# Editing a nanobody against ketopantoate hydroxymethyltransferase

The target was ketopantoate hydroxymethyltransferase from Bacillales: MITSHYLNEMATFTRGKVQKVVLNGSYEITGFQIKEVSEEELIMQYMVPNGSVAEITLLELKDSADQVISTNVVNVPITADSLLLHTIKLLEG

The starting nanobody, numbered sequentially like the target, was: QVQLQESGGGLVQAGDSLRLSCAASGRTDSIKTMGWFRQAPGKEREFVAGIFWSYGVTHYADFVKGRFTISRDNVKNTVYLQMNSLKPEDTAVYYCAAGRGSILGDNEGLYDYWGQGTQVTVSS

A model of the two together, with the target as the first chain:
Amino acid sequence: MITSHYLNEMATFTRGKVQKVVLNGSYEITGFQIKEVSEEELIMQYMVPNGSVAEITLLELKDSADQVISTNVVNVPITADSLLLHTIKLLEG
Amino acid sequence: QVQLQESGGGLVQAGDSLRLSCAASGRTDSIKTMGWFRQAPGKEREFVAGIFWSYGVTHYADFVKGRFTISRDNVKNTVYLQMNSLKPEDTAVYYCAAGRGSILGDNEGLYDYWGQGTQVTVSS
């Protein structure tokens, strides 16, 4: 069983890798209002500006080498600035 | 196939407290987020508070300023909104919402299921 300490270390490692959010494969967000680890979770907060995309259909977290860390398929119309709180919890599979 | 039912609304005086409940039924195993929105007459529906179902992490709109607390009861499949120090500006229909994704936020498109709403009226 992976200890809580090591799950926290893996969340911390993941925090260090996340560089950007990519919407629909092309629109990039690099500013995070929150990017923090609490216990075994990586917690991120970022704003999707009005005018970026008409609708989010794919939301990816990527590292500095453009490797995908996380993928979410969604249907979120963007008609105003939208504040998103996004979490990743590291779990032993 | 998730049904959400709000309760606990009513008429209160400014400064009073009120606790809203939202019971989820149906295929609740698909729910990852729950939240509260409100809509005052003539205004757009706006985010109040949200919670991640499995993790308990919460998010609040700026206007809440520590007056409201969202919580959940896994046994009852119920989410609560404790509203303290109520103001006339808090008068609105309050809607419970639930989402299947791991993203919480103020955009209504993040939520797949909606309750019918419960009226909260705060008189001065």

All structures and effects on binding here were computed predictions, not measurements.

Step 1. With F52Y+Y55R+D106T installed, the binder was predicted to be far inferior to the starting baseline. In its CDR2 loop, F52 had rested on target L85 and T87, and Y55 on target E41 and K89. In CDR3, D106 had hydrogen-bonded to the target's L83 backbone. The variant could not be placed reliably, so no single edit could be blamed.

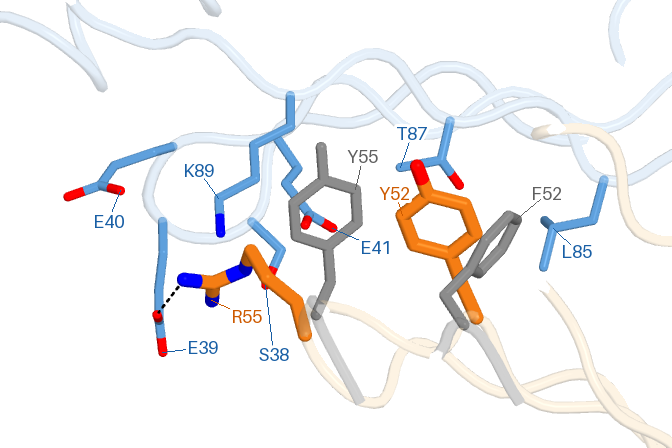
Y55R and F52Y near target E41, L85 and T87, with old side chains gray, new ones orange and target residues blue. Each close-up shows one of several predicted models, with close polar atoms joined by dashes; some don't hold up in repeat predictions, and the text doesn't count them.

Step 2. The Y55F+V57W+L104I variant roughly kept its predicted affinity and was not adopted. F55 traded target K89 for I43 and T87, while W57 reached beyond target I43 to S38 and L85. I104 preserved the backbone hydrogen bond to target L85, although binder I103 lost touch with target N72.

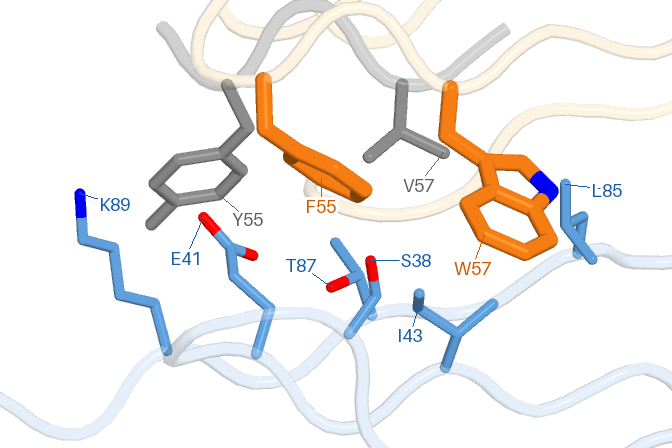
Y55F and V57W near target S38, E41, I43 and L85.

Step 3. Once I103D+D106P+L110P was introduced, the modelled interaction weakened sharply, leaving no dependable structure. Binder I103 had nestled among target L59, N72, L84 and H86, and L110 against target V76 and L84. Aspartate probably suited that largely nonpolar patch poorly, and proline lacks the amide hydrogen used in backbone pairing.

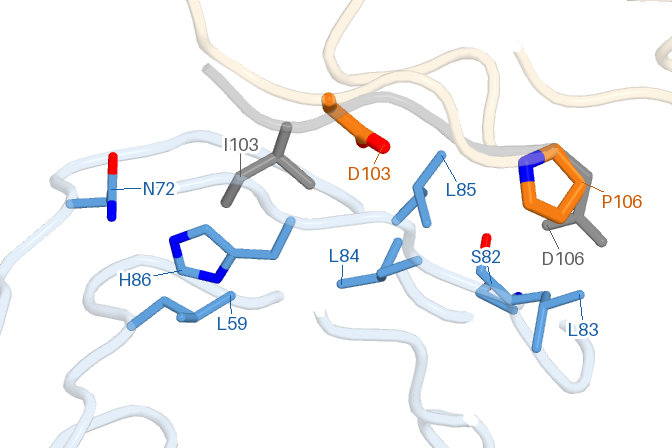
I103D and D106P overlaid on the baseline pose, near target L59, L83 and L84.

Step 4. With Y55L+S102R+I103V installed, the binder was predicted to be inferior, and its placement was uncertain. Binder S102 had only grazed target L85, H86 and T87. Arginine added bulk there, while the other edits removed a ring beside target E41 and shortened the side chain facing target L59. Any of these might have mattered.

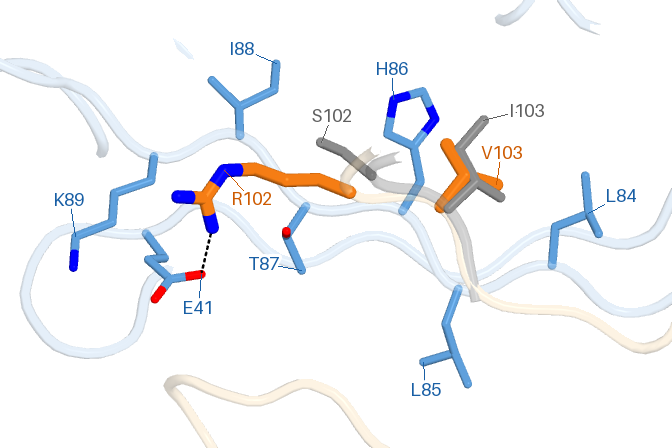
I103V and S102R near target E41, L84, H86 and T87.

Step 5. The V57E+I103T+G105S variant lost much of its predicted affinity and had no trustworthy binding geometry. Binder V57 had leaned on target I43, while G105 had merely brushed target L83. Making both 57 and 103 polar plausibly sacrificed hydrophobic packing.

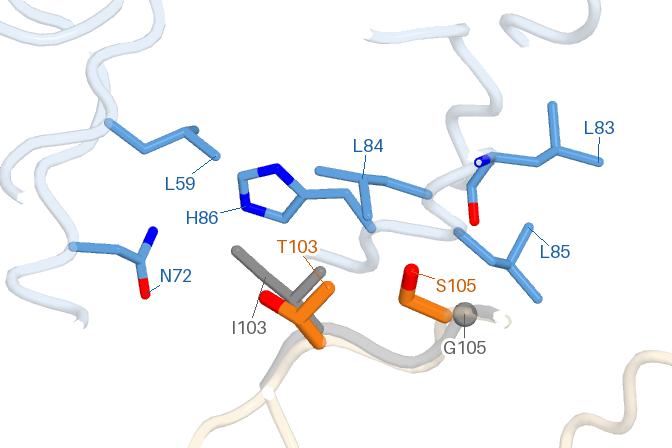
I103T and G105S overlaid on the baseline pose, near target L59, L83 and L84.

Step 6. Once F52S+L104P+G109N was introduced, the computed interaction weakened greatly, with no clear docking arrangement. Serine removed the ring covering target L85 and T87, and proline probably disrupted the backbone bond between binder 104 and target L85. Binder G109 had made only glancing contact around target V76.

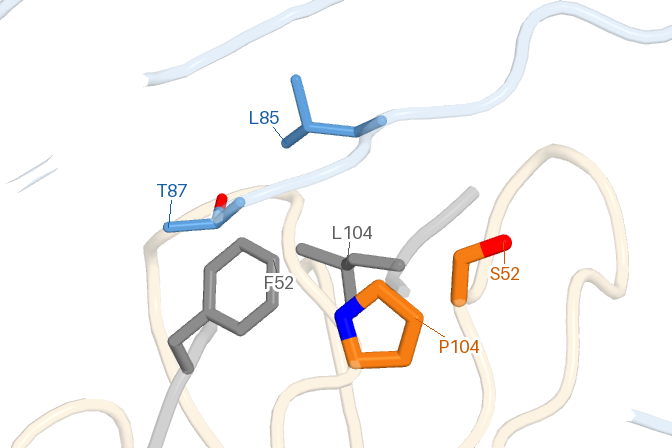
L104P and F52S beside target L85 and T87.

Step 7. With Y55D+I103V+G105D installed, the binder was expected to be far inferior, and the starting design remained the baseline. No reliable complex emerged, but an acid replacing Y55 could have repelled target E41, and one replacing G105 could have crowded target L83.

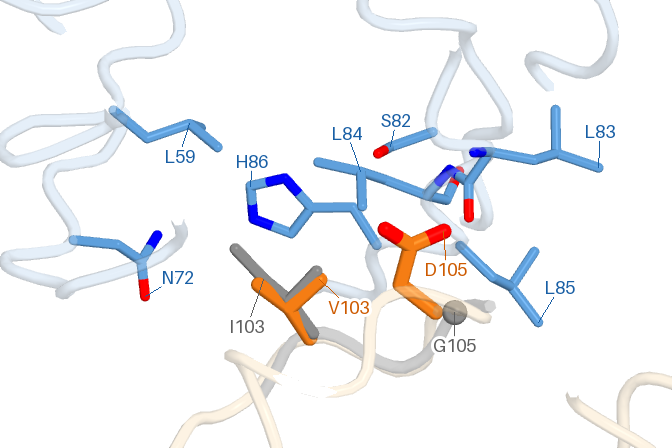
I103V and G105D overlaid on the baseline pose, near target L59, L83 and H86.

Step 8. The T33Y+F52Y+L104T variant gained greatly in predicted affinity and became the baseline. Y52 kept the ring packing on target L85 and T87 and added hydrogen bonds to target E41 and T87. T104 retained the backbone bond to target L85, while Y33, in CDR1, made no consistent contact. Elsewhere, binder Y55 reached target E39, and binder S102 hydrogen-bonded to target N72. The new hydroxyl at 52 was a plausible contributor, though it was not tested alone.

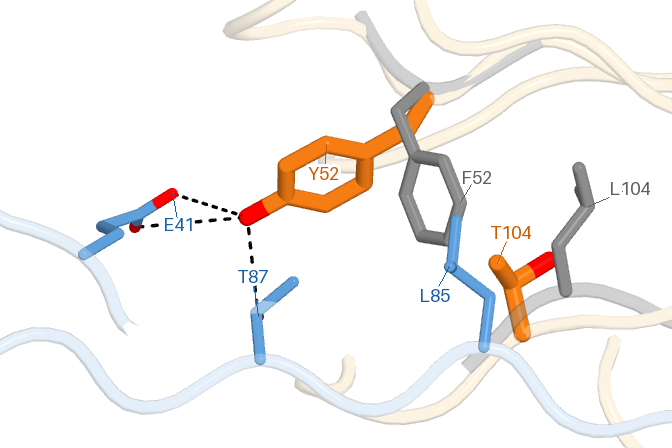
F52Y and L104T near target E41, L85 and T87, with the old binder overlaid on the new pose.

Step 9. Once Y52R+Y55R+T104M was introduced, the predicted interaction persisted at about the same strength, and the baseline stayed. R52 formed a salt bridge with target E41, and R55 with target E39, while M104 kept the backbone pairing. Those gains may have been offset as binder 52 left target L85 and binder S102 lost a hydrogen bond to target T87.

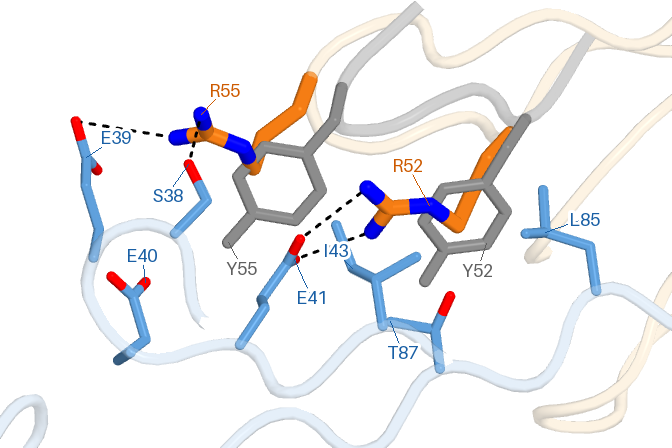
Y55R and Y52R near target E39, E41 and T87.

Step 10. With Y55H+V57W+N107I installed, the binder was predicted to be much poorer and could not be positioned with confidence. Binder N107 had hydrogen-bonded to target S82 and the P77 backbone, which an isoleucine side chain cannot do. Since V57W had been tolerated in step 2, suspicion fell more on the other edits.

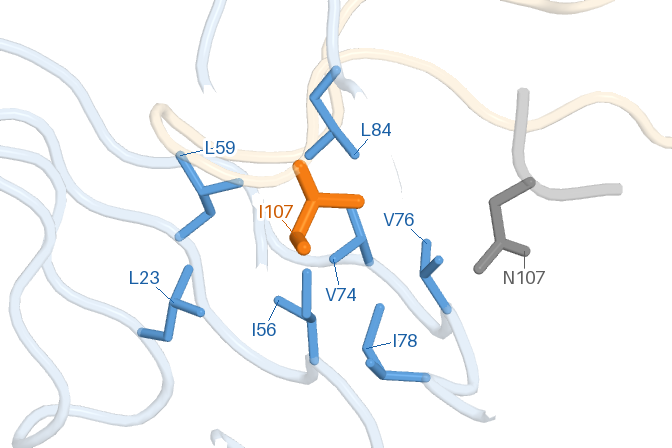
N107I overlaid on the baseline pose, with target V74, V76, I78 and L84.

Step 11. The Y52H+D106S+N107L variant suffered a large loss of predicted affinity, and its structure on the target was uncertain. Leucine again removed the amide at binder 107, and the shorter histidine may have missed the bonds Y52 had made to target E41 and T87.

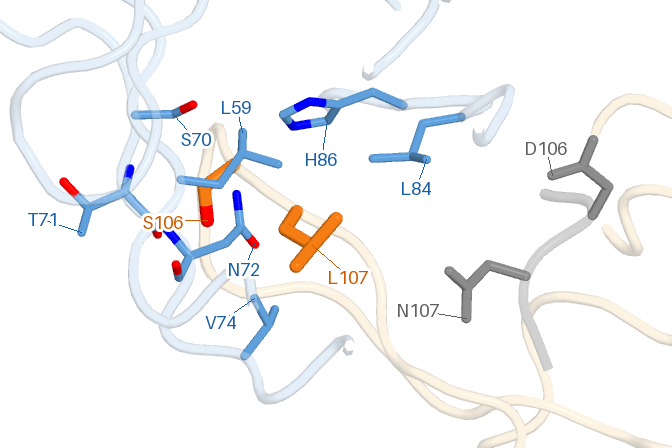
N107L and D106S overlaid on the baseline pose, with target N72, V74 and L84.

Step 12. Once D106G+N107F+L110F was introduced, the modelled interaction weakened severely, without a convincing bound position. Flexible glycine might have loosened the backbone pairing with target L83, while the ring of F107 could not replace asparagine's hydrogen bonds to target P77 and S82.

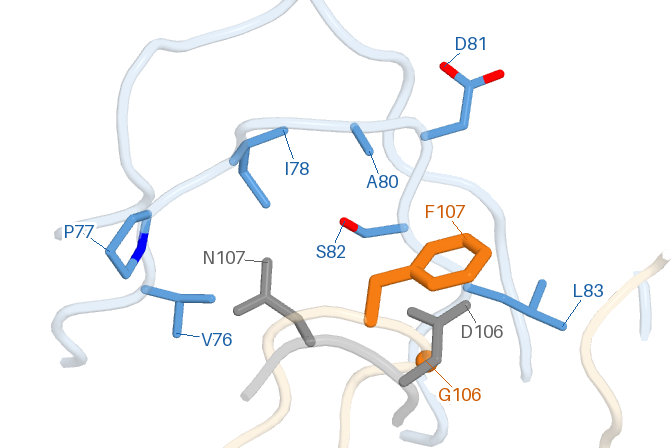
N107F and D106G near target P77, S82 and L83.

Step 13. With S102I+N107M+L110W installed, the binder was computed to be far inferior, and its contacts could not be trusted. Binder S102 and N107 had offered polar groups to target N72 and S82, and both became nonpolar. Tryptophan may also have been too large beside target V76 and L84.

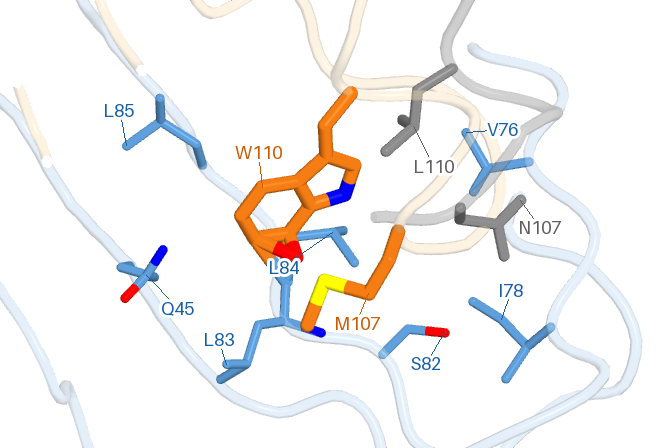
N107M and L110W near target V76, S82 and L84.

Step 14. The S102R+G105Q+L110F variant lost a great deal of predicted affinity. R102 gave up the hydrogen bond to target N72 and formed a salt bridge with target E41, while binder Y55 lost contact with target E39 and E41. Q105 lay against target L85, and F110 kept leucine's partners. The arginine may have displaced CDR2, costing more than its salt bridge supplied.

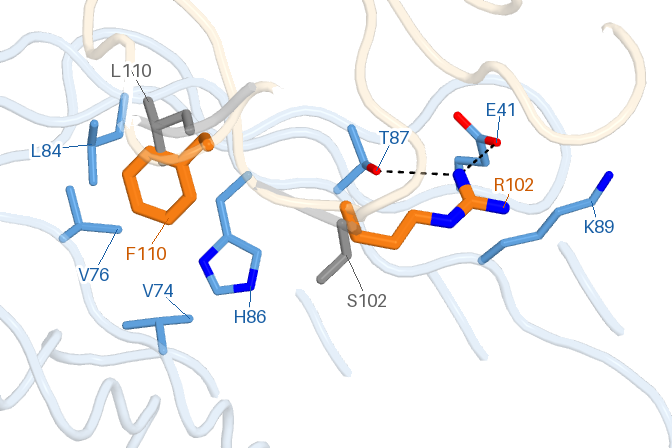
S102R and L110F near target E41, V76, L84 and T87.

Step 15. Once Y55R+S102N+D106V was introduced, the predicted interaction weakened drastically. R55 formed salt bridges with target E39 and E41, but V106 lost the hydrogen bonds to target L83, N102 lacked the bond to target N72, and binder L110 slipped off target L84. The loosening of CDR3 apparently outweighed the charge pairing.

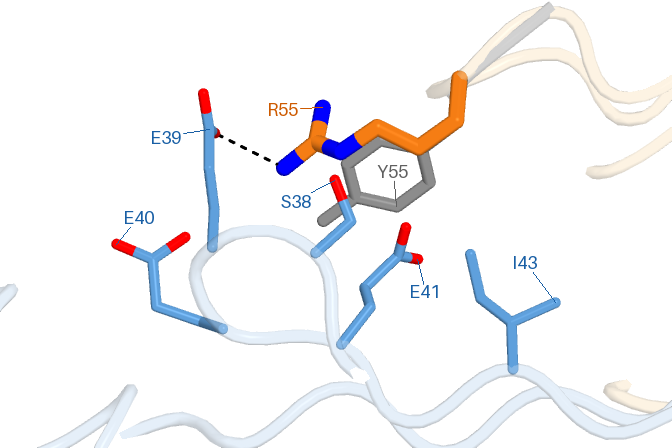
Y55R near target E39, E41 and I43.

Step 16. With Y55R+V57I+G109F installed, the binder was predicted to be superior and replaced the step 8 baseline. R55 hydrogen-bonded to target S38 and formed a salt bridge with target E41. I57 settled against target I43, and F109 covered target V76 and P77, where glycine had offered almost nothing. Unlike step 15, this added charge without sacrificing CDR3's bonds, though the extra packing could equally have explained the gain.

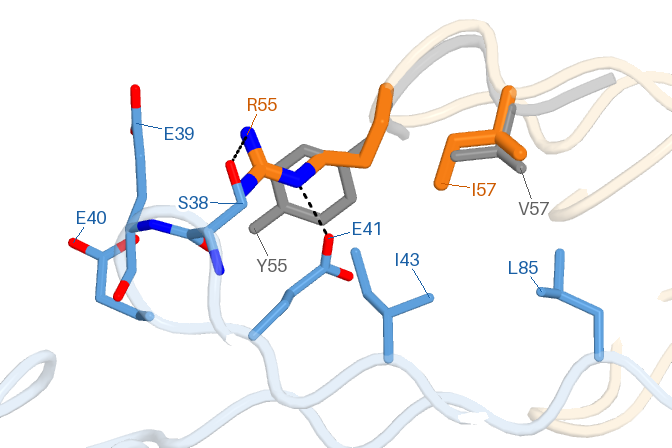
Y55R and V57I near target S38, E41 and I43.

Step 17. The S54R+R100V+D106T variant gained predicted affinity and became the baseline. Binder S54 had scarcely reached target E41, whereas R54 formed salt bridges with target E39, E40 and E41, despite the nearby positive charge of target K89. T106 kept the hydrogen bonds to target L83, and position 100 still made no consistent contact. Binder R55 shifted from target E41 to E36, Y33 met target L85, and H59 bonded to target Q45, while Y52 lost its bond to target T87. Broader pairing with the acidic patch was a likely, but not isolated, cause.

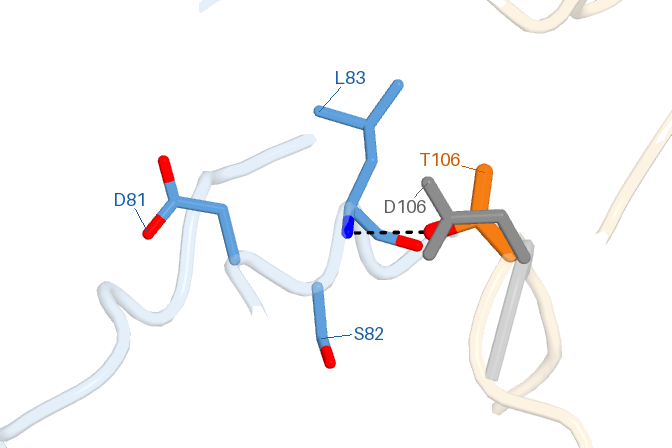
D106T near target D81, S82 and L83.

The best design carried the edits of steps 8, 16 and 17, had a confidently modelled interface, and was predicted to bind far better than the start: QVQLQESGGGLVQAGDSLRLSCAASGRTDSIKYMGWFRQAPGKEREFVAGIYWRRGITHYADFVKGRFTISRDNVKNTVYLQMNSLKPEDTAVYYCAAGVGSITGTNEFLYDYWGQGTQVTVSS

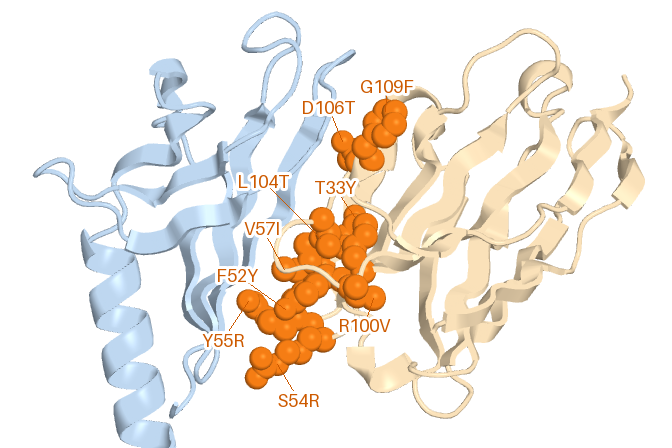
The final complex, with the target pale blue, the binder pale orange and side chains that differ from the start as orange spheres.

The predictions favored a CDR3 laid along the target's strand, with binder 102, 104 and 106 pairing backbones with target T87, L85 and L83. Position 104 accepted leucine, isoleucine, threonine or methionine, and 106 accepted aspartate or threonine. Around them, the favored binder had small polar S102, the amide of N107, and hydrophobic I103, F109 and L110 against the target's L59, V76 and L84 surface. In CDR2, the predictions favored tyrosine at 52, arginines at 54 and 55 facing the target's glutamates, and a retained H59 against target Q45, L83 and L85.

They disfavored variants with proline in the pairing segment, smaller or polar residues at 103, nonpolar residues at 107, or replacements for S102 or G105, although these edits always came in company. Context mattered too: the edits that fared so poorly together in step 1 all appeared in the best design.